The target is a DUF1572 domain-containing protein, with the sequence: MNLSSALGKHFKDVNTGGNWTAVNLTEVLSGITWQQATQKVGSLNTIYTLVFHINYYVELQLRVLHGKPITGSDKKSFEHPQLTSQKQWEDFLTTVFGNISAMTKKIETLKEKQWGENFANSEKYGSYYRNIQGLIEHHHYHLGQIVLLKKLINNKFKED

The starting design is a 64-residue minibinder, with the sequence: MRDFDFKSDEEMVEFLLKLFKQYTSPEFLDAQRKFIAKAMKAKTKEEFRRVLREMIEDFKRFLR

Predicted structure:
């Protein structure tokens, strides 16, 4: 088994689905309007905020895989523009899935020796494996949040 | 032993999300993913609530 193929497939599957993935980001976001994506439920982050947060780290790792330094902060990963239209929401999602596609391709092309090497040329961040596997788990975690928010929001709208 | 007393589906979701952040063992992550798949398939408010309560009961075994 080749790590680049396996982890590239896993990242693709959690975001766009494959033959065996029961829940994926594309499917979960299907049918969500910009109003639903910005709907607050108690103290929880909105669906829009979570997708922005997910995409922030995809972009961060893409920059590193293109030879750029790690920049950014977790605080900034939640500092998104206001979303006020369906077109803005759809344009944002187009950007998000474009980045996911690019990241999938970069993962699939990593040489097997790179997986043990220092991410961003620094021991501080750990290996390529640690960071890319961590990104996949990060997507799984927030995907679960988005599913639960979608259900809370949909049930609320149906009652009303 | 006293069960958790939740007043809404929203409150149950908030509780579960705190647990998901705290507990990351492979066994718990597997249970979490199965729960999320089941929640995604729920078609009614009552079915969703039942799935939430089921996960909360399942989580109690991770507390022991």
């Amino acid at each position: 088994m080749n790590l680049s193929s396996a982890l590239g497939k896993h990242f693709k599957d959690v975001n766009t689905g494959g033959n065996w993935t029961a829940v994926n980001l594309t499917e979960v976001l299907s049918g969500i309007t910009w109003q639903q994506a910005t709907q607050k439920v108690g103290s929880l982050n909105t669906i829009y905020t979570l997708v922005f947060h997910i995409n922030y780290y995809v972009e961060l790792q893409l920059r590193v895989l293109h030879g750029k330094p790690i920049t950014g902060s977790d605080k900034k990963s939640f500092e998104h523009p206001q979303l006020t239209s369906q077109k803005q929401w759809e344009d944002f999602l187009t950007t998000v899935f474009g980045n996911i596609s690019a990241m999938t391709k970069k993962i699939e092309t990593l040489k097997e020796k790179q997986w043990g090497e220092n991410f961003a040329n620094s021991e501080k961040y750990g290996s390529y494996y640690r960071n890319i596997q961590g990104l996949i788990e990060h997507h799984h975690y927030h995907l679960g949040q988005i599913v639960l928010l979608k259900k809370l929001i949909n049930n609320k709208f149906k009652e009303d | 032993m006293r069960d958790f007393d939740f007043k809404s589906d929203e409150e149950m979701v908030e509780f579960l999300l705190k647990l998901f952040k705290q507990y990351t063992s492979p066994e718990f992550l597997d249970a979490q993913r199965k729960f999320i798949a089941k929640a995604m398939k729920a078609k009614t408010k009552e079915e969703f609530r039942r799935v939430l309560r089921e996960m909360i009961e399942d989580f109690k075994r991770f507390l022991r």

The site is mostly helical. It centres on target Tyr141, Gly144, Gln145, Val147, Leu148, Leu149, Lys151 and Leu152, flanked by target Val23, Glu27 and Val28 and the loop from Val41 to Leu44. All three binder helices contribute to the interface. Every structure and effect on binding described here is a computational prediction, not a laboratory measurement.

## Leu17Pro and Lys43Phe

The Leu17Pro/Lys43Phe variant shows far poorer predicted binding than the starting design. Binder Leu17, in helix 1, rests against target Leu44, Gln145 and Leu148, whereas binder Lys43, in a loop, only grazes target Lys158. The variant cannot be placed reliably on the target. Proline plausibly disrupts the helix, although the two replacements are not separated.

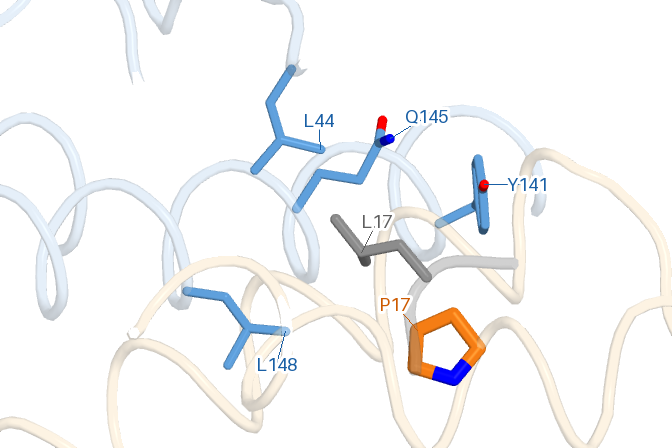
Leu17Pro overlaid on the earlier design's pose near target Leu44, Gln145 and Leu148, with the old side chain gray, the new one orange and target residues blue. The close-ups each come from a single predicted structure, whose polar contacts are dashed; a bond that most other predictions lack is treated as absent in the text.

## Ile36Val

After Ile36Val, the binder is predicted to bind more loosely. Binder Ile36, in helix 2, lies against target Gly144, Val147 and Leu148. Valine, one carbon smaller, no longer reaches Leu148, which may account for the loss.

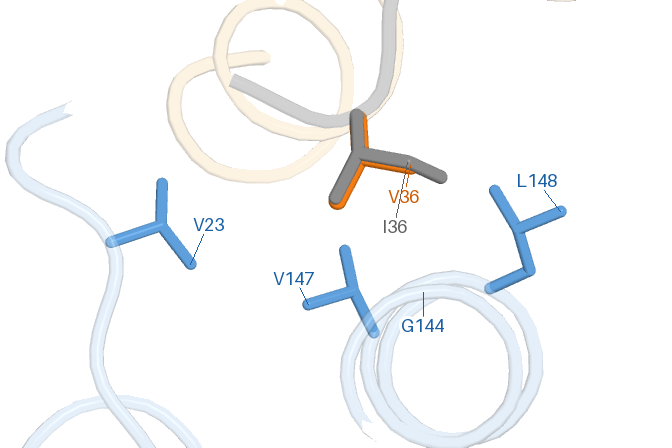
Ile36Val beside target Gly144, Val147 and Leu148.

## Ile36Phe

The Ile36Phe variant is expected to associate less readily than the running best. The ring meets target Gly144 and Leu148 but misses Val147, and binder Lys45 loses its salt bridge to target Glu159. Extra hydrophobic bulk apparently does not substitute for the shape of isoleucine.

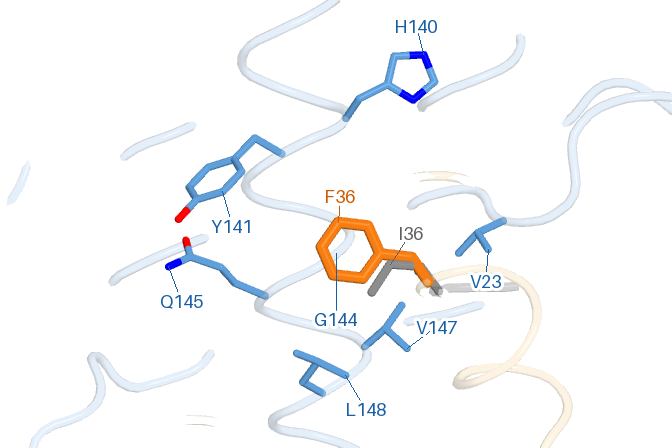
Ile36Phe among target Tyr141, Gly144, Val147 and Leu148.

## Leu29Arg and Lys45Thr

The Leu29Arg/Lys45Thr variant shows essentially unchanged computed binding and is not retained. In binder helix 2, Leu29 has no consistent target contact, and arginine only brushes target Tyr141. In helix 3, Thr45 trades the lysine's salt bridge with target Glu159 for a hydrogen bond to target Asn155, suggesting that the bridge is dispensable.

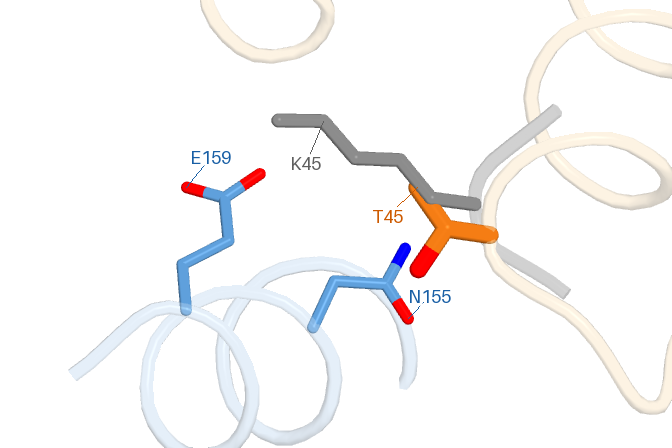
Lys45Thr near target Asn155 and Glu159.

## Asp9Ile and Lys45Thr

After Asp9Ile and Lys45Thr, the binder is predicted to bind far more loosely. Binder position 9, in helix 1, scarcely reaches target Leu152 with either side chain. Binder Thr45 now only skims target Asn155 and Lys158. Binder Met40 loses its backbone hydrogen bond to target Lys151, while binder Lys21 gains one to target Tyr141. The earlier tolerance of Lys45Thr points to Asp9Ile or the combination, but the contacts do not clearly explain so large a loss.

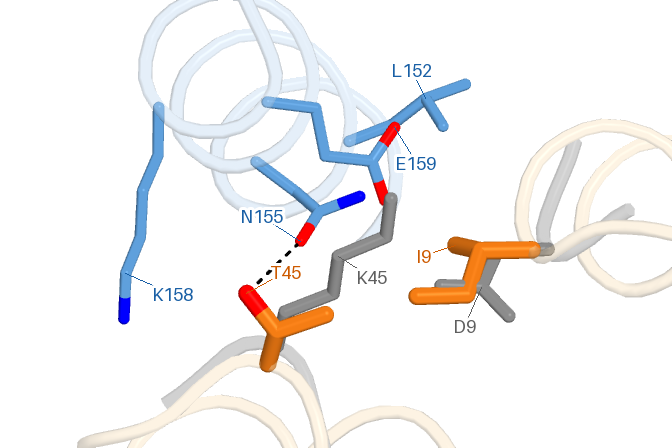
Asp9Ile and Lys45Thr with target Leu152, Asn155, Lys158 and Glu159.

## Gln32Arg and Met40Asn

The Gln32Arg/Met40Asn variant is predicted to associate more readily than the starting design and becomes the running best. Both positions lie in binder helix 2. Arg32 settles against target Tyr141, which glutamine hardly reaches, and arginine generally pairs well with aromatic rings. Binder Asn40 gives up methionine's packing against target Glu27 and Val28 but keeps Val23, Val147 and the backbone hydrogen bond to Lys151. Either replacement, or both, could supply the gain.

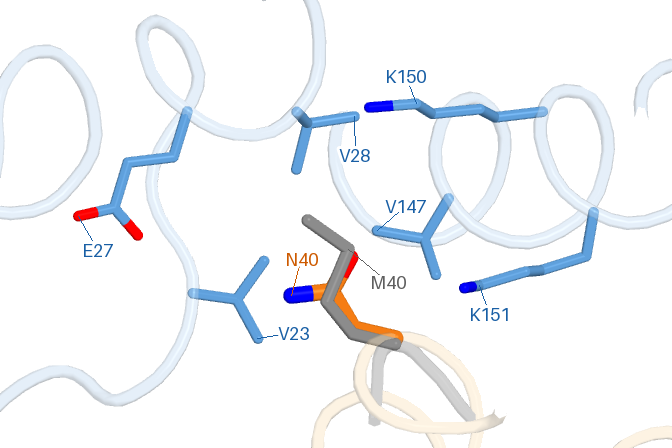
Met40Asn among target Val23, Glu27, Val28, Val147 and Lys151.

## Ala39Val and Ala42Gly

The Ala39Val/Ala42Gly variant shows about the same predicted binding as the new running best and is not kept. In binder helix 2, Val39 presses against target Val147, Leu148 and Lys151, which alanine only grazes. Binder Gly42 preserves the loop's backbone hydrogen bond to target Lys151, but binder Asn40 loses its own. These changes may cancel.

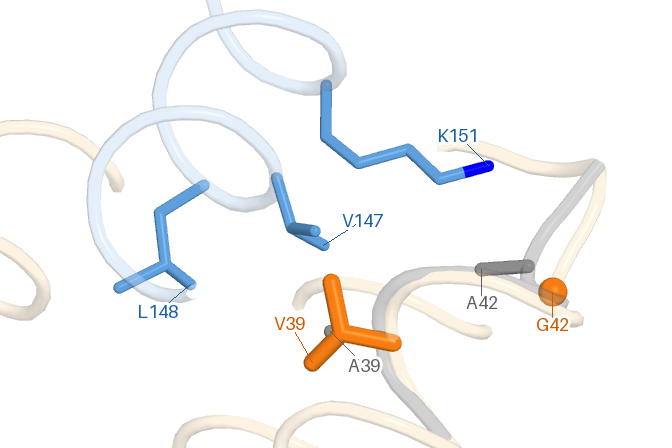
Ala39Val and Ala42Gly beside target Val147, Leu148 and Lys151.

## Val13Ser

After Val13Ser, the binder is expected to bind more loosely. Binder Val13, in helix 1, covers target Leu148 and Leu152, whereas the small, polar serine makes only marginal contact. The lost hydrophobic packing seems to outweigh a new contact between binder Lys21 and target Tyr141 and a hydrogen bond from binder Asn40 to target Glu27.

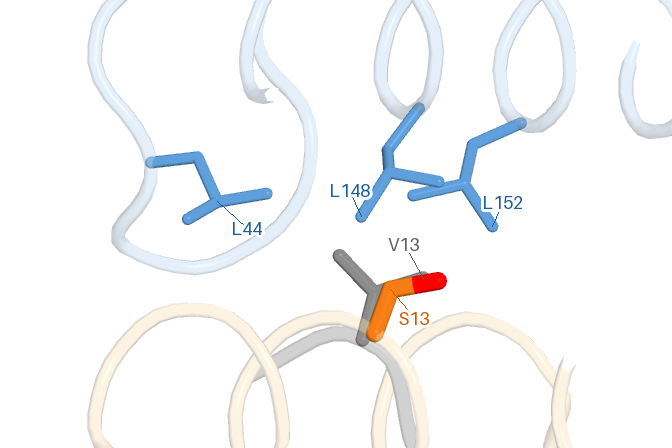
Val13Ser near target Leu44, Leu148 and Leu152.

## Phe48Glu

The Phe48Glu variant is predicted to associate far less readily than the running best. Binder Phe48, in helix 3, sits against target Leu148, Lys151 and Leu152. With glutamate, no dependable binding mode emerges. Burying a carboxylate against the leucines probably costs more than the nearby lysine could repay.

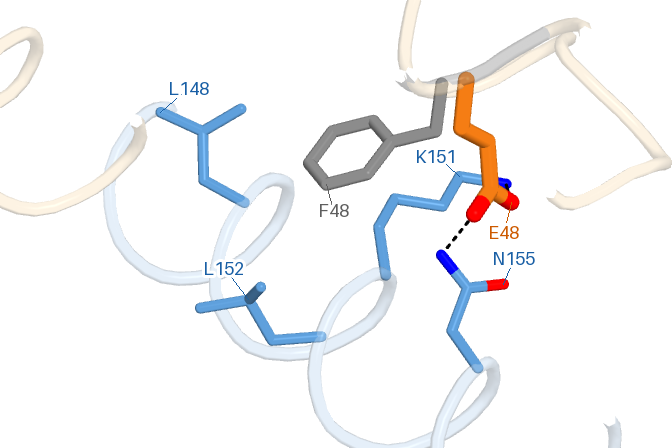
Phe48Glu beside target Leu148, Lys151 and Leu152.

## Glu10Met and Ala39Tyr

The Glu10Met/Ala39Tyr variant shows much poorer modelled binding. In binder helix 1, Met10 keeps the contact with target Val41 and exchanges Leu152 for Leu44. Binder Tyr39 lies against target Val147 and Leu148 and hydrogen-bonds to the Gly144 backbone. However, binder Glu14, Phe35 and Ile36 lose their packing against target Leu44, Leu148 and Val147, respectively. A tyrosine in alanine's place may push its neighbours away, though its effect is not isolated.

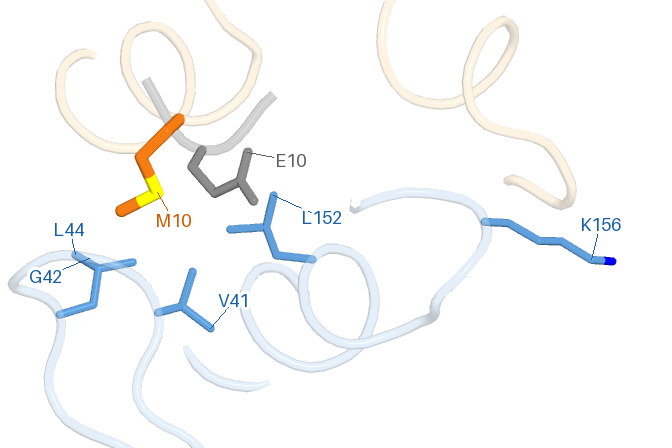
Glu10Met near target Val41, Leu44 and Leu152.

## Glu10Trp and Val13Met

After Glu10Trp and Val13Met, the binder is predicted to bind much more loosely. Binder Trp10 leaves target Leu152 and spreads along the loop from Val41 to Leu44. Binder Met13 adds target Leu44 and Leu149 to valine's contacts, while binder Glu14 loses target Leu44. Crowding is possible, but the broader contacts do not themselves explain the result.

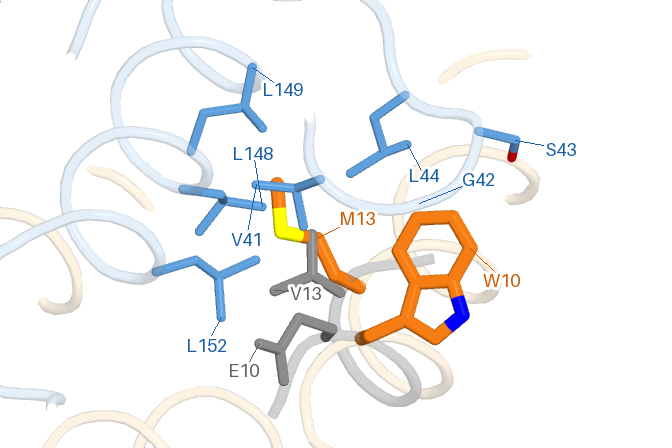
Glu10Trp and Val13Met with target Val41, Leu44, Leu148, Leu149 and Leu152.

## Phe35Tyr and Ile36Val

The Phe35Tyr/Ile36Val variant is expected to associate about as readily as the running best and is not carried forward. Both helix 2 positions lose their packing against target Leu148, as does binder Leu17. Meanwhile, binder Phe20 gains target Gly144 and Leu148, and binder Asn40 hydrogen-bonds to target Glu27. This rearrangement may offset the cost seen for Ile36Val alone in the starting design.

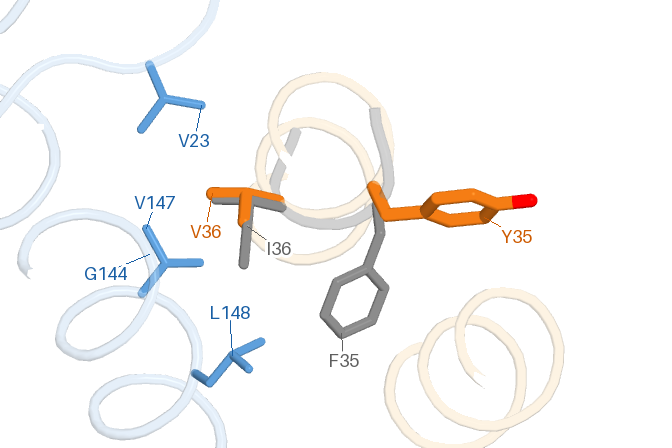
Phe35Tyr and Ile36Val near target Gly144, Val147 and Leu148.

## Ile36Ser and Ala42Trp

The Ile36Ser/Ala42Trp variant shows far poorer predicted binding, and its position on the target is uncertain. Serine removes the hydrophobic side chain covering target Gly144, Val147 and Leu148. Tryptophan adds bulk where the binder loop hydrogen-bonds to target Lys151. Either could be responsible.

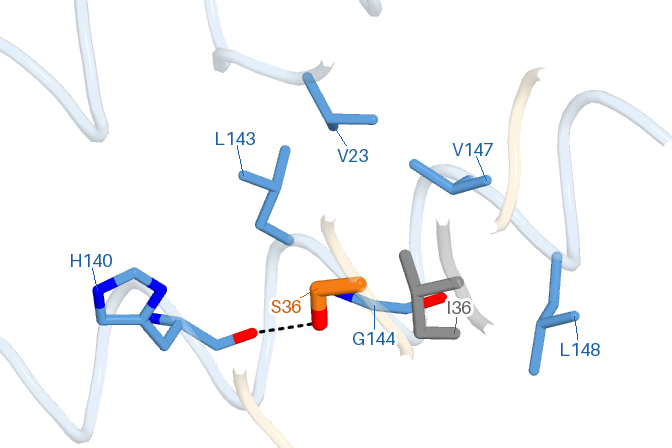
Ile36Ser among target Val23, Gly144, Val147 and Leu148.

## Ile36Met

After Ile36Met, the binder is expected to bind far more loosely. Methionine retains target Gly144 but loses both Val147 and Leu148. Because it resembles isoleucine in size and is also hydrophobic, the result suggests that this surface prefers a compact, branched side chain to a flexible one.

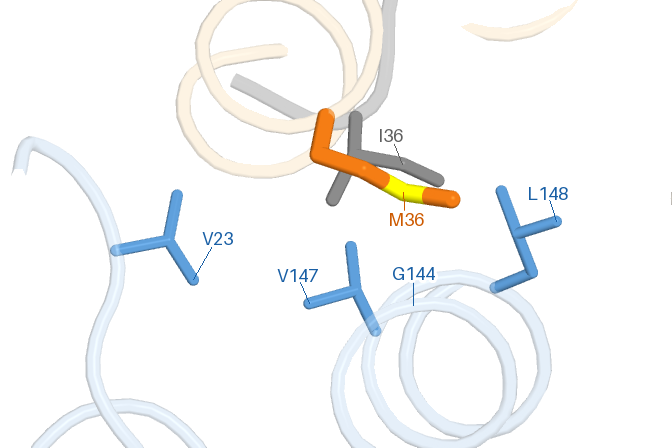
Ile36Met beside target Gly144, Val147 and Leu148.

## Ala39Glu and Lys43Arg

The Ala39Glu/Lys43Arg variant is predicted to associate much less readily than the running best and yields no trustworthy complex. Lys43Arg conserves charge at a peripheral position near target Lys158. Ala39Glu is therefore the likelier cause, as it would bring a charge against hydrophobic target Val147 and Leu148, but it is not tested alone.

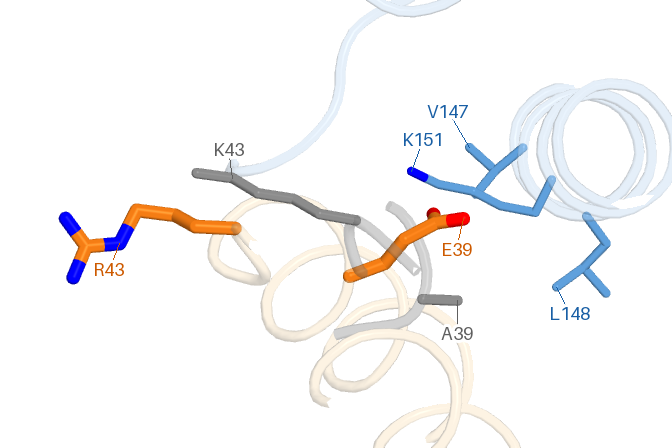
Ala39Glu and Lys43Arg overlaid on the earlier design's pose, with target Val147, Leu148 and Lys151.

## Ile36Val and Phe48Leu

The Ile36Val/Phe48Leu variant shows far poorer computed binding. Binder Val36 again falls short of target Leu148. Binder Leu48 contacts target Lys151 and Phe157 but loses the ring's hold on Leu148 and Leu152. Uncovering these leucines plausibly drives the loss, and binder Glu46 may add repulsion as it approaches target Asp160.

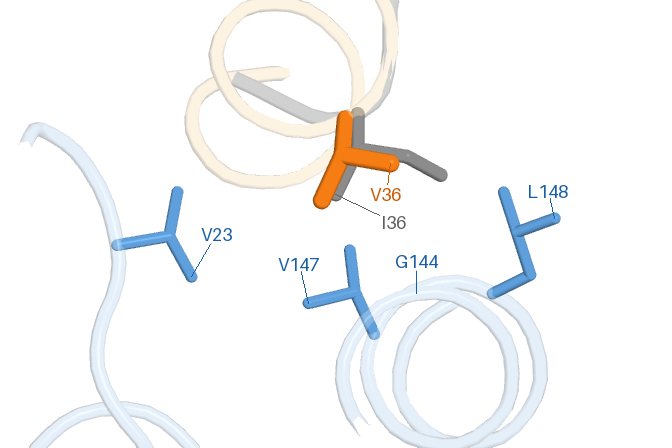
Ile36Val with target Val23, Gly144, Val147 and Leu148.

## Glu10Ala

After Glu10Ala, the binder is predicted to bind much as before, and the replacement is not kept. Alanine retains target Leu152 but loses Val41. Binder Glu14 gains a hydrogen bond to the backbone of target Ser43, while binder Leu17 loses target Leu148. The glutamate at binder position 10 thus appears inessential.

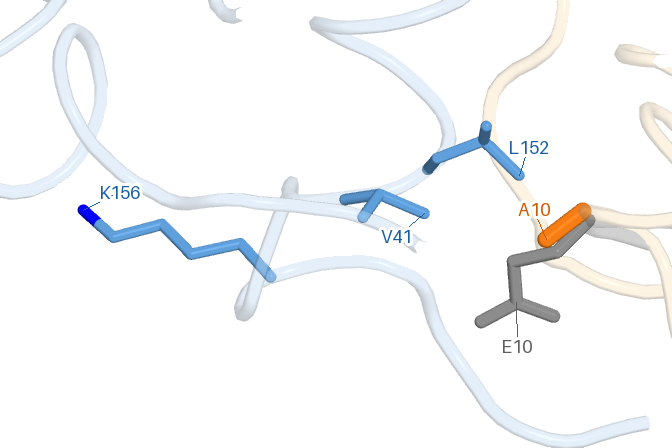
Glu10Ala near target Val41, Leu152 and Lys156.

## Leu17Phe

The Leu17Phe variant is predicted to associate more readily than the running best and takes its place. In the preceding best design, binder Leu17 contacts target Gln145 and Leu148. Phenylalanine keeps both and extends to Leu44 and Leu149, probably filling this largely hydrophobic patch more completely. Target Leu148 also gains binder Phe20 as a partner while losing binder Phe35.

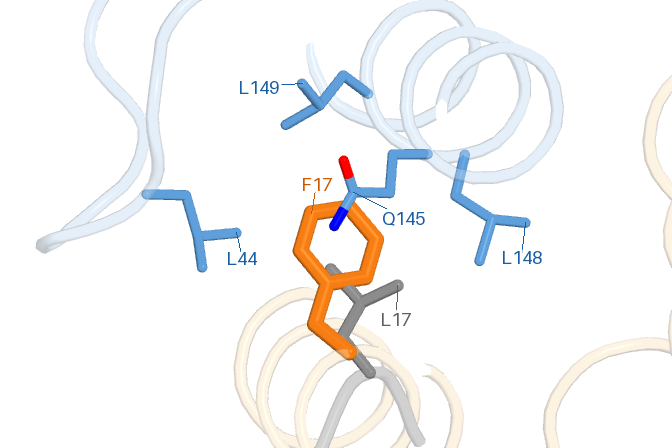
Leu17Phe among target Leu44, Gln145, Leu148 and Leu149.

## Phe17Ile and Asn40Glu

The Phe17Ile/Asn40Glu variant shows poorer predicted binding. Binder Ile17 keeps target Leu44 and Gln145 but loses Leu148 and Leu149. Binder Glu40 preserves its position's packing and backbone hydrogen bond, but lacks the hydrogen bond to target Glu27 that asparagine makes in the running best. Reduced hydrophobic coverage and an acidic side chain near that glutamate may both contribute.

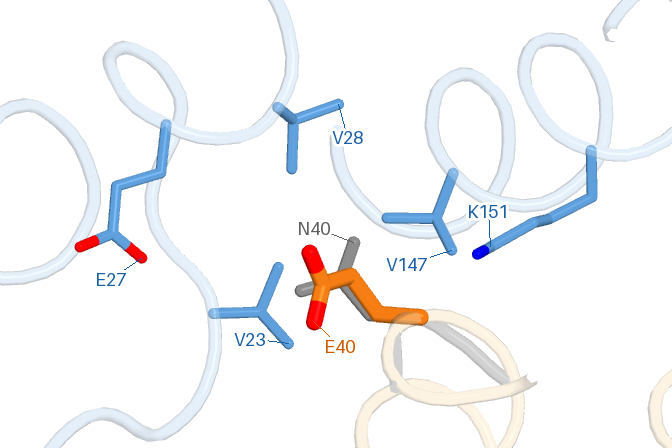
Asn40Glu near target Val23, Glu27, Val147 and Lys151.

## Final design and interface preferences

The best design overall carries Leu17Phe, Gln32Arg and Met40Asn, and is predicted to bind far better than the starting design, with a confidently modelled interface. Its sequence is: MRDFDFKSDEEMVEFLFKLFKQYTSPEFLDARRKFIAKANKAKTKEEFRRVLREMIEDFKRFLR

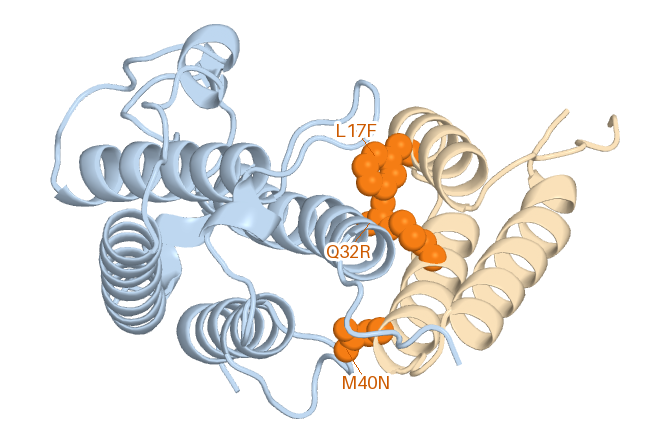
The whole final complex, with the target pale blue, the binder pale orange and the side chains that differ from the start as orange spheres.

The predictions favor a binder that surrounds target Leu148 and its neighbours with closely fitting hydrophobic side chains at binder positions 13, 17, 36 and 48. Valine suits position 13, and phenylalanine suits 17 and 48, where the ring spans neighbouring target leucines. Position 36 prefers isoleucine, the only residue tried that covers target Gly144, Val147 and Leu148 together, although valine is tolerated alongside Phe35Tyr.

Around this core, the predictions favor binder Arg32 and Asn40 as a pair, the first against target Tyr141 and the second near target Glu27. The binder backbone at positions 40 and 42 hydrogen-bonds to target Lys151. Binder position 39 appears best kept small and nonpolar, while the charges of binder Glu10 and Lys45 seem dispensable.

The predictions disfavor serine at binder position 13, glutamate at 48, and methionine or phenylalanine at 36. With less certainty, because the replacements come in pairs, they also argue against proline within helix 1, isoleucine at 9, leucine at 48, bulk or charge at 39, and enlarging 10 and 13 together, even when that adds contacts.